# An antibody Fv against an IS110 family transposase

The target was this sequence from a Lactobacillaceae IS110 family transposase: MHVLGIDVSRGRSSCALLYDHRVVTEFPIVHNKSGLSNLQSVIKNDPGVLPIFETTGVYSRVLAQFFNDLGIAYLEINPLEASIRMAGLRRQKTDRSDAIRLALLGIN

The starting Fv was: VH: EVQLVESGGGLVKPGGSLKLSCAASGFTFRYAQMSWVRQSPEKRLEWVATITSYVNIPYYPDSVKGRFTISRDNAKNTLYLQMSSLRSDDTAIYYCTRNETTGNYFDYWGQGTILTVSS VL: DIVVTQSPKFMSTSAGDRVSITCKARQDGGTEFNWYQQKPGQSPKLLIYRNSNRYTGVPDRFTGSGSGTDFTLTISSVQSEDVADYFCQQFFFMFTTFGAGTKLELK

Predicted structure:
Amino acid sequence: MHVLGIDVSRGRSSCALLYDHRVVTEFPIVHNKSGLSNLQSVIKNDPGVLPIFETTGVYSRVLAQFFNDLGIAYLEINPLEASIRMAGLRRQKTDRSDAIRLALLGIN
Amino acid sequence: EVQLVESGGGLVKPGGSLKLSCAASGFTFRYAQMSWVRQSPEKRLEWVATITSYVNIPYYPDSVKGRFTISRDNAKNTLYLQMSSLRSDDTAIYYCTRNETTGNYFDYWGQGTILTVSS
Amino acid sequence: DIVVTQSPKFMSTSAGDRVSITCKARQDGGTEFNWYQQKPGQSPKLLIYRNSNRYTGVPDRFTGSGSGTDFTLTISSVQSEDVADYFCQQFFFMFTTFGAGTKLELK
Repeated sequence: MHVLGIDVSRGRSSCALLYDHRVVTEFPIVHNKSGLSNLQSVIKNDPGVLPIFETTGVYSRVLAQFFNDLGIAYLEINPLEASIRMAGLRRQKTDRSDAIRLALLGIN
Repeated sequence: EVQLVESGGGLVKPGGSLKLSCAASGFTFRYAQMSWVRQSPEKRLEWVATITSYVNIPYYPDSVKGRFTISRDNAKNTLYLQMSSLRSDDTAIYYCTRNETTGNYFDYWGQGTILTVSS
Repeated sequence: DIVVTQSPKFMSTSAGDRVSITCKARQDGGTEFNWYQQKPGQSPKLLIYRNSNRYTGVPDRFTGSGSGTDFTLTISSVQSEDVADYFCQQFFFMFTTFGAGTKLELK
């Protein structure tokens, strides 16, 4: 199962691609035409991937619109739910990014 | 003391095939993402293939896609590059490299093996 | 595909000088840069990863900086052992492009 965790920030995101709980790669994007075109190319190379991110307002709406326009299924998580579930993952002794933790939520 | 040792380079005519090998030691090979990078006679560096750990997913640029196949044998700690339909512009030193999944940087490089494609 | 412009192609300088090598991305897609040194007769070696992080064993005189489309490798005081070719690398996802290289020589 391929999951793309997207840690949304102001005008940019940190992304992590996982396959069966293993990190394949991490990469940044910006929420402009060029960065979204790059994100489209990632999906093209892995059509079965499930994007997952928190609903954070105007910045996450850019991603939601992008996936909707492309007909790509994605998972938006309520910020309170994500905060609760990710707190357990953050207590692990790892240097994993929040993008990886979001991806792990999508697998479980 | 990470070591990567390439072999299998040589002289090949256009349209020919060749398989490169890279013997790896000094790290847990099956956990590593591995790549091939080549350097032309003009000193240009070009990434040619990456293979992921565990599930062995290959990635290629358009310049070699369909002609080159990266593979690995984790029991032998060996990385391979099968090349076919070779062209003169494939002439280069081929380096075996290890790359990190975060930042995609190549932290260890072998000495390289030379491929010459000439009529 | 990713397009990277590296400049200058050639640099002749004196020991102790401060020098800078620049790589420009075609567009700001949020990509990051890595930098490599290749001494004569040797394989490339990693200097800087993820824009500004110095790899293990790399002297403090090497610094990486930049954002957006413009990225710079600076050598604050060039030493004789720094005579080499230098390459930047831009990546996105699994795809990578190297700059054309910069040859650094001492006068």

The site spanned a target strand (Arg22 to Val30), neighbouring Leu17 and Tyr19, and a helix (Ser34 to Asn45). Binder residues are marked VH or VL and numbered sequentially along each chain; unmarked residues are the target's. All structures and outcomes here were computed, and none was tested experimentally.

## CDR-L3 and its neighbours

The first candidate was VH Tyr54Asp/VL Gly30Met/VL Phe93Ile. VH Tyr54 had rested on Arg22, VL Gly30 had grazed Arg12, Pro28 and Val30, and VL Phe93 had packed against Leu17, Thr25, Phe27 and Val42. Predicted binding was far weaker than the start's. No reliable pose emerged; losing a ring from that largely hydrophobic patch may have contributed.

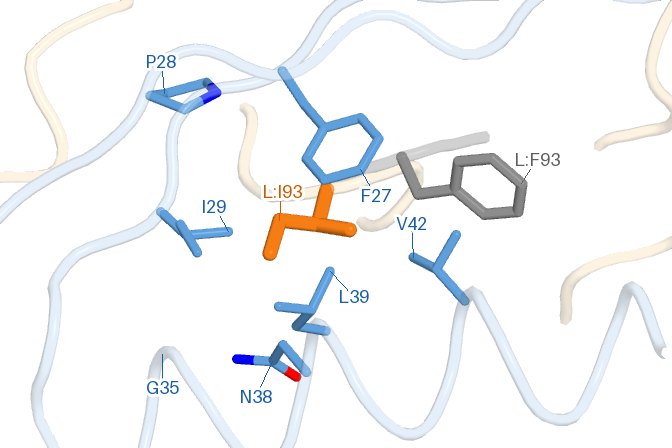
VL Phe93Ile near Phe27 and Val42, with the old side chain gray, the new one orange and target residues blue. Here and below, any dashes link polar atoms that lie close in one sampled model; the text counts only contacts that most of the models share.

In VL Gly29Arg/VL Phe92Gln, the glycine had skimmed Pro28 to Val30 and the helix, while the phenylalanine had lain against Phe27, Ile29, Asn38 and Val42. Modelled recognition deteriorated sharply. The complex could not be placed confidently. Arginine may have crowded the helix, and polar glutamine probably suited the nonpolar surface poorly.

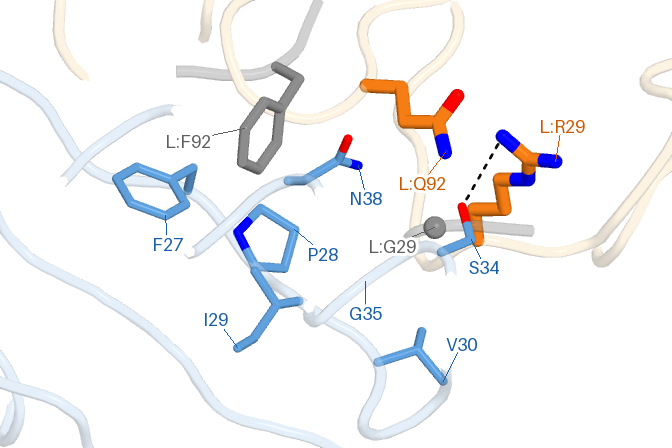
VL Gly29Arg/VL Phe92Gln near Phe27, Ile29 and Asn38.

VH Ile57Leu/VL Met94Arg/VL Phe95Leu replaced light contacts with His2 (VH Ile57) and Asn45 (VL Phe95), and VL Met94's packing on Thr25. Predicted affinity fell steeply. With no dependable pose, a charge introduced against the strand was only one possible cause.

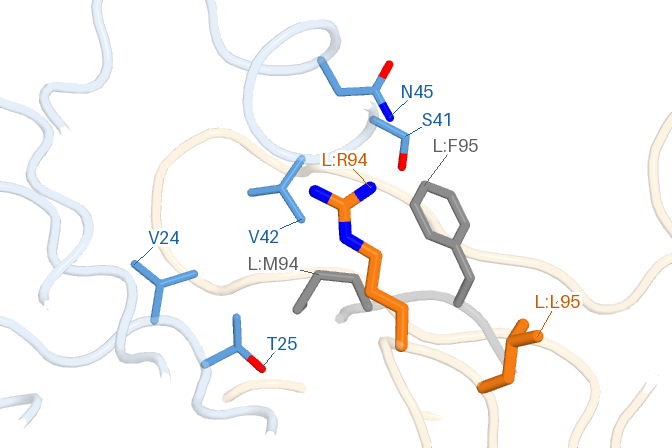
VL Met94Arg/VL Phe95Leu near Val24, Thr25 and Asn45.

## CDR-H1 and the target's strand

VH Gln33Asn/VH Ile57Val shortened a glutamine hydrogen-bonded to the Val24 backbone and the isoleucine beside His2. This variant was a stronger predicted binder than the start and became the best design so far. VH Asn33 kept the bond, VH Val57 packed on Tyr19, VH Tyr31 reached Arg22, and VH Thr52 met Tyr19 and Val24. Shorter side chains may have let VH settle closer.

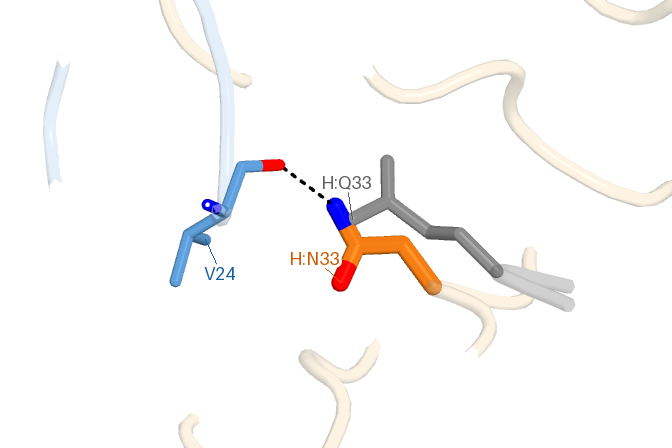
VH Gln33Asn beside Val24.

Next came VH Tyr31Trp/VL Phe91Pro. The tyrosine had packed on Arg22; the phenylalanine had no lasting target contact. The candidate was predicted to bind more weakly than the best design so far. VH Trp31 stayed on Arg22 and VL Gln27 gained a hydrogen bond to Asn38, but VL Asp28 lost its backbone bond to Asn32 and VL Phe95 left Asn45. Proline may have distorted CDR-L3.

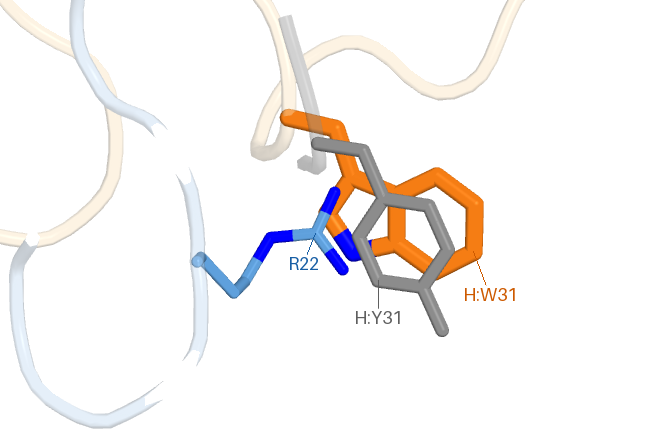
VH Tyr31Trp beside Arg22.

VH Tyr31Phe/VL Glu32Asp/VL Phe92Trp altered residues touching Arg22, Pro28 and the Phe27–Ile29 patch, respectively. Recognition was expected to deteriorate. VH Phe31 held Arg22, but VL Asp32 fell short of Pro28 and VL Phe95 left Asn45. VL Trp92 hydrogen-bonded to the Pro28 backbone while giving up Ile29, suggesting that the larger ring fitted less well.

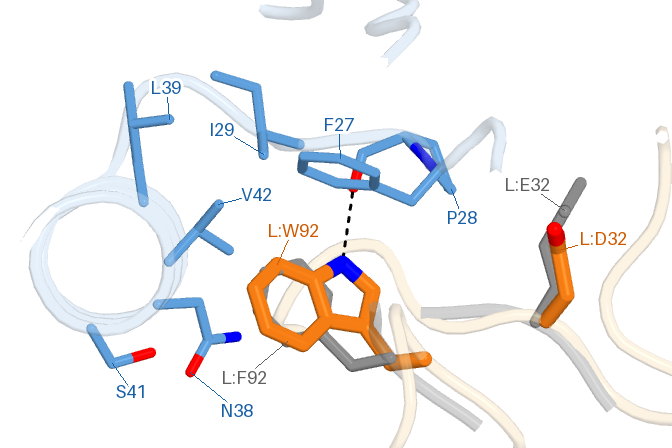
VL Phe92Trp/VL Glu32Asp near Phe27, Pro28 and Ile29.

In VH Tyr31Asp/VH Thr102Pro/VL Met94Phe, the old residues had leaned on Arg22, brushed Glu26 and packed on Thr25, respectively. Modelled affinity went up, and all three replacements were carried forward. VL Phe94 covered both Val24 and Thr25, VH Pro102 skimmed Thr25 and Glu26, and VH Asp31 made no stable contact. VH Thr101 took over the Val24 backbone bond from VH Asn33, and VH Thr52 lost its packing. The ring's broader coverage plausibly helped, though its effect was not isolated.

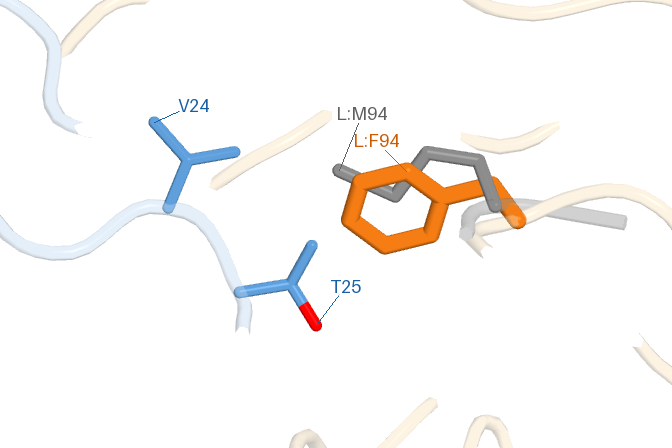
VL Met94Phe beside Val24 and Thr25.

## CDR-H3 and the aromatic face of CDR-L3

VH Tyr54Thr/VH Thr101Trp/VL Phe95Leu changed the ring on Arg22, the threonine bonded to Val24 and resting on Thr25, and a ring now against Ser41 and Asn45. This variant was a far weaker predicted binder. VH Thr54 shifted to Tyr19, VH Trp101 lay across Val23, Thr25 and Glu26 without the bond, and VL Leu95 only grazed Ser41. New packing apparently could not offset the combined losses.

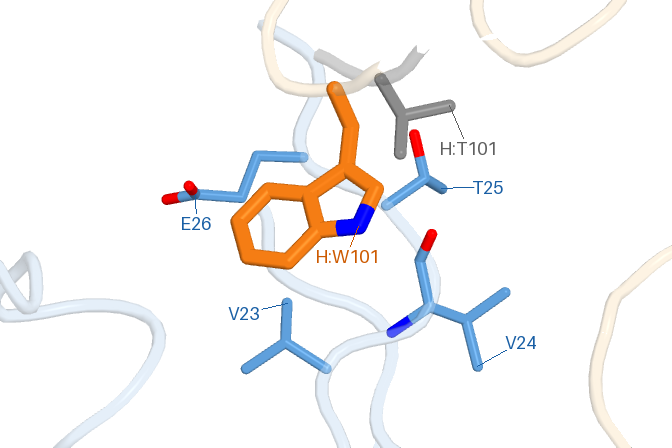
VH Thr101Trp along Val23 to Glu26.

Before VH Val55Ser/VL Phe92Trp/VL Phe95Ala, the valine had touched Tyr19 and the rings had covered the Phe27–Ile29 patch and the helix. The candidate was computed to bind more weakly. VH Ser55 kept Tyr19 and hydrogen-bonded to His2, but VL Trp92 again missed Ile29 and VL Ala95 lost the helix. CDR-L1 also released Ser34 and Asn32, so a loosened VL was the likely cost.

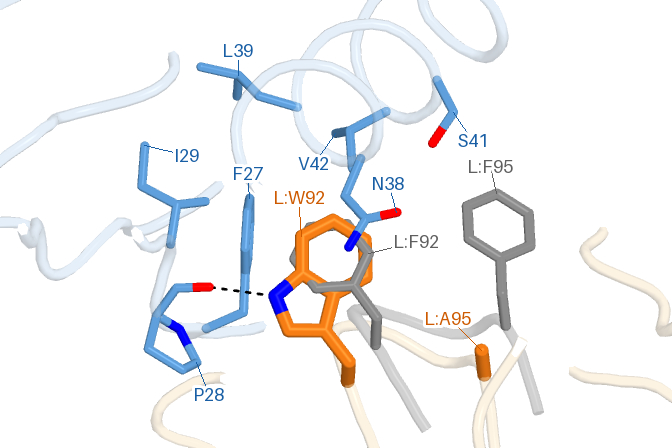
VL Phe92Trp/VL Phe95Ala near Phe27, Ile29 and Ser41.

VH Tyr54Phe/VH Thr101Ile/VL Phe93Gly removed the hydroxyls of the residues on Arg22 and Val24, along with the ring spanning Leu17 to Val42. Predicted recognition worsened. VH Phe54 kept Arg22, VH Ile101 packed on Val23 to Thr25 without the hydrogen bond, and VL Gly93 scarcely reached Thr25 and Phe27. New backbone bonds to Val30 and Asn45 elsewhere seemingly did not compensate for the uncovered patch.

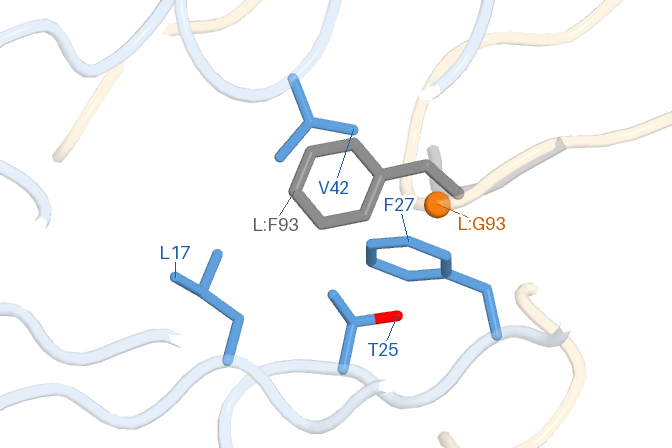
VL Phe93Gly near Leu17, Thr25, Phe27 and Val42.

VH Thr101Arg/VL Gly29Val/VL Phe94Met changed both residues on Val24 and Thr25, plus a glycine whose backbone now bonded to Asn38. Expected affinity dropped sharply. No trustworthy pose remained. Methionine had been tolerated earlier, so suspicion fell on the arginine or on valine crowding the helix.

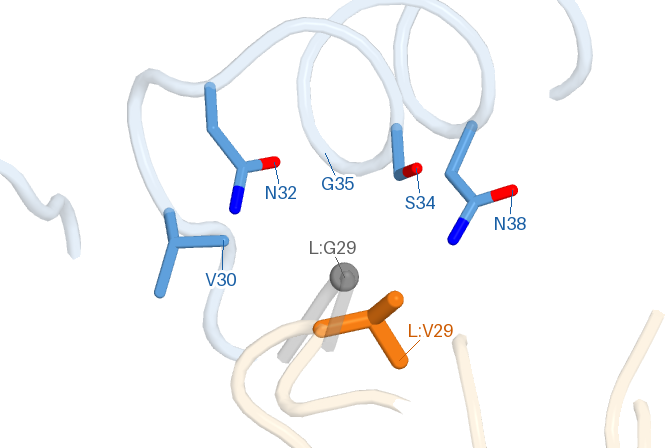
VL Gly29Val near Ser34, Gly35 and Asn38.

VL Phe93Arg/VL Phe94Leu replaced the adjacent rings covering Leu17, Val24, Thr25, Phe27 and Val42. This variant was a much weaker binder in the model. Its pose was unresolved, but burying a charge on that hydrophobic surface would probably be costly.

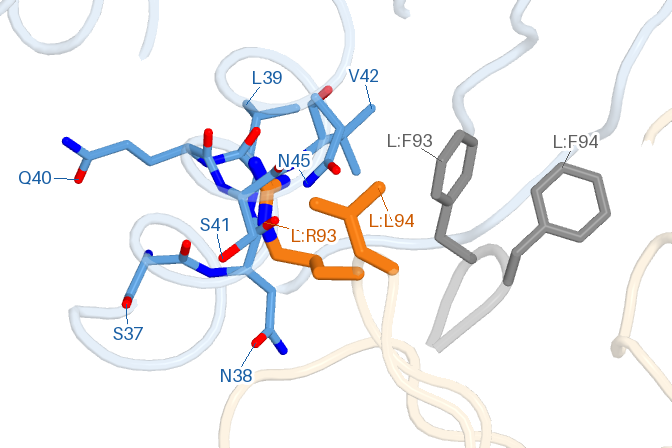
VL Phe93Arg/VL Phe94Leu laid onto the earlier design's pose, near Asn38, Ser41 and Val42.

In VH Tyr54Asn/VH Thr101Phe/VH Pro102Tyr, the old residues had packed on Arg22, bonded to Val24 and skimmed Thr25 and Glu26, respectively. The candidate was predicted to bind about as strongly as the best design so far, and was not adopted. VH Asn54 kept Arg22, VH Phe101 met Val23 and VH Tyr102 lay on Glu26. The new packing may have balanced the lost hydrogen bond.

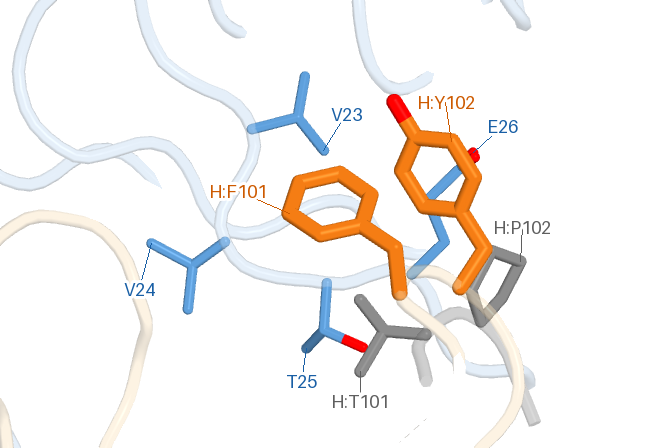
VH Thr101Phe/VH Pro102Tyr along Val23 to Glu26.

## CDR-H2 and the edges of the site

VH Thr52Val/VH Val55Ser/VH Pro58Ala changed a threonine grazing Val24, the valine on Tyr19 and a proline with no persistent contact. Modelled recognition improved, and this became the best design so far. VH Val52 packed on Val24, VH Ser55 stayed on Tyr19 and VH Ala58 remained clear. Trading a hydroxyl for a methyl plausibly suited nonpolar Val24, although no replacement was tested alone.

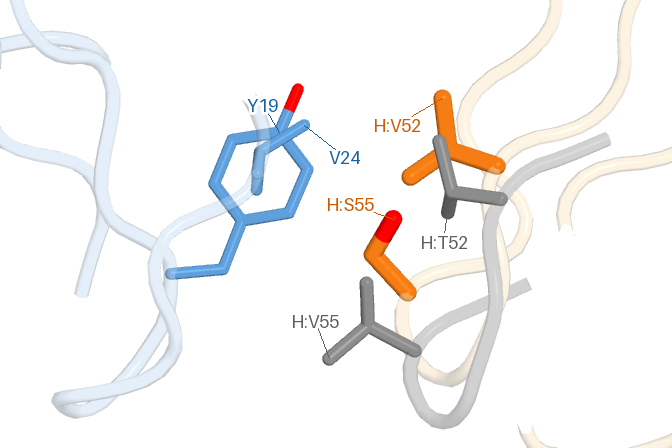
VH Thr52Val/VH Val55Ser beside Val24 and Tyr19.

VH Thr101Val/VL Gly29Tyr/VL Phe94Tyr altered the residues bonded to Val24 and Asn38, and the ring over Val24 and Thr25. Predicted affinity went down steeply. As with every candidate that enlarged VL Gly29, no credible pose was found, suggesting little room beside the helix.

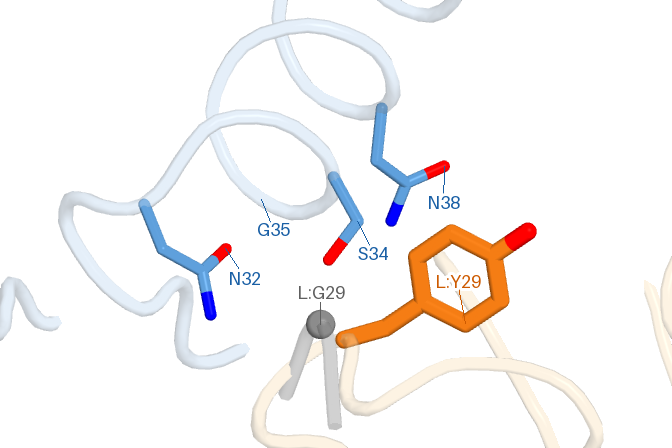
VL Gly29Tyr near Asn32, Ser34, Gly35 and Asn38.

VH Thr101Leu/VL Glu32Gln/VL Asn51Ala replaced the threonine bonded to Val24, a glutamate brushing Pro28 and an asparagine without steady contact. This variant was a far weaker predicted binder. VL Gln32 packed on Pro28 and VL Ala51 stayed clear, but VH Leu101 hardly met the strand, and CDR-L1 lost contacts with Asn32, Ser34 and Asn38. Loosening on both sides probably explained the drop.

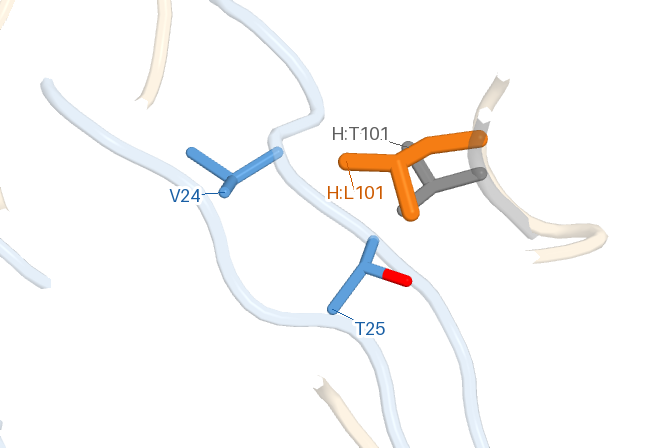
VH Thr101Leu beside Val24 and Thr25.

## The assembled interface

The best design overall combined VH Tyr31Asp/Gln33Asn/Thr52Val/Val55Ser/Ile57Val/Pro58Ala/Thr102Pro with VL Met94Phe. It was predicted to bind far better than the start, with a moderately confident interface.

Its sequence was: VH: EVQLVESGGGLVKPGGSLKLSCAASGFTFRDANMSWVRQSPEKRLEWVATIVSYSNVAYYPDSVKGRFTISRDNAKNTLYLQMSSLRSDDTAIYYCTRNETPGNYFDYWGQGTILTVSS VL: DIVVTQSPKFMSTSAGDRVSITCKARQDGGTEFNWYQQKPGQSPKLLIYRNSNRYTGVPDRFTGSGSGTDFTLTISSVQSEDVADYFCQQFFFFFTTFGAGTKLELK

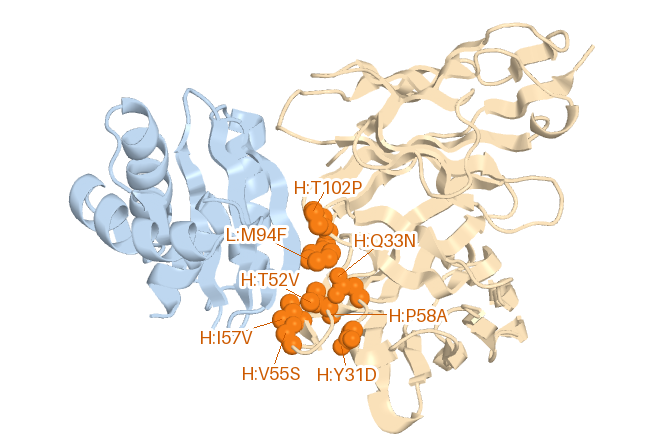
The final complex, with the target pale blue, the binder pale orange and side chains differing from the start as orange spheres.

The predictions favored phenylalanines at VL 92 to 95, covering the strand and helix: VL 92 and 93 on Phe27 and Val42, VL 94 on Val24 and Thr25, and VL 95 on Ser41 and Asn45. Beside them, they favored glycine at VL 29 and intact CDR-L1 hydrogen bonds to Asn32, Ser34 and Asn38.

In VH, they favored threonine at 101, bonded to the Val24 backbone, though phenylalanine broke even alongside VH Asn54 and VH Tyr102. Compact side chains suited VH 52, 55 and 57 against Val24 and Tyr19. VH Tyr54 covered Arg22, while VH Tyr59 and VH Lys65 hydrogen-bonded to Tyr19 and Asn45, respectively.

Because replacements always came in groups, individual assignments remained inferences. The predictions argued against any side chain at VL 29, tryptophan at VL 92, and charged, polar or smaller residues in place of the CDR-L3 rings.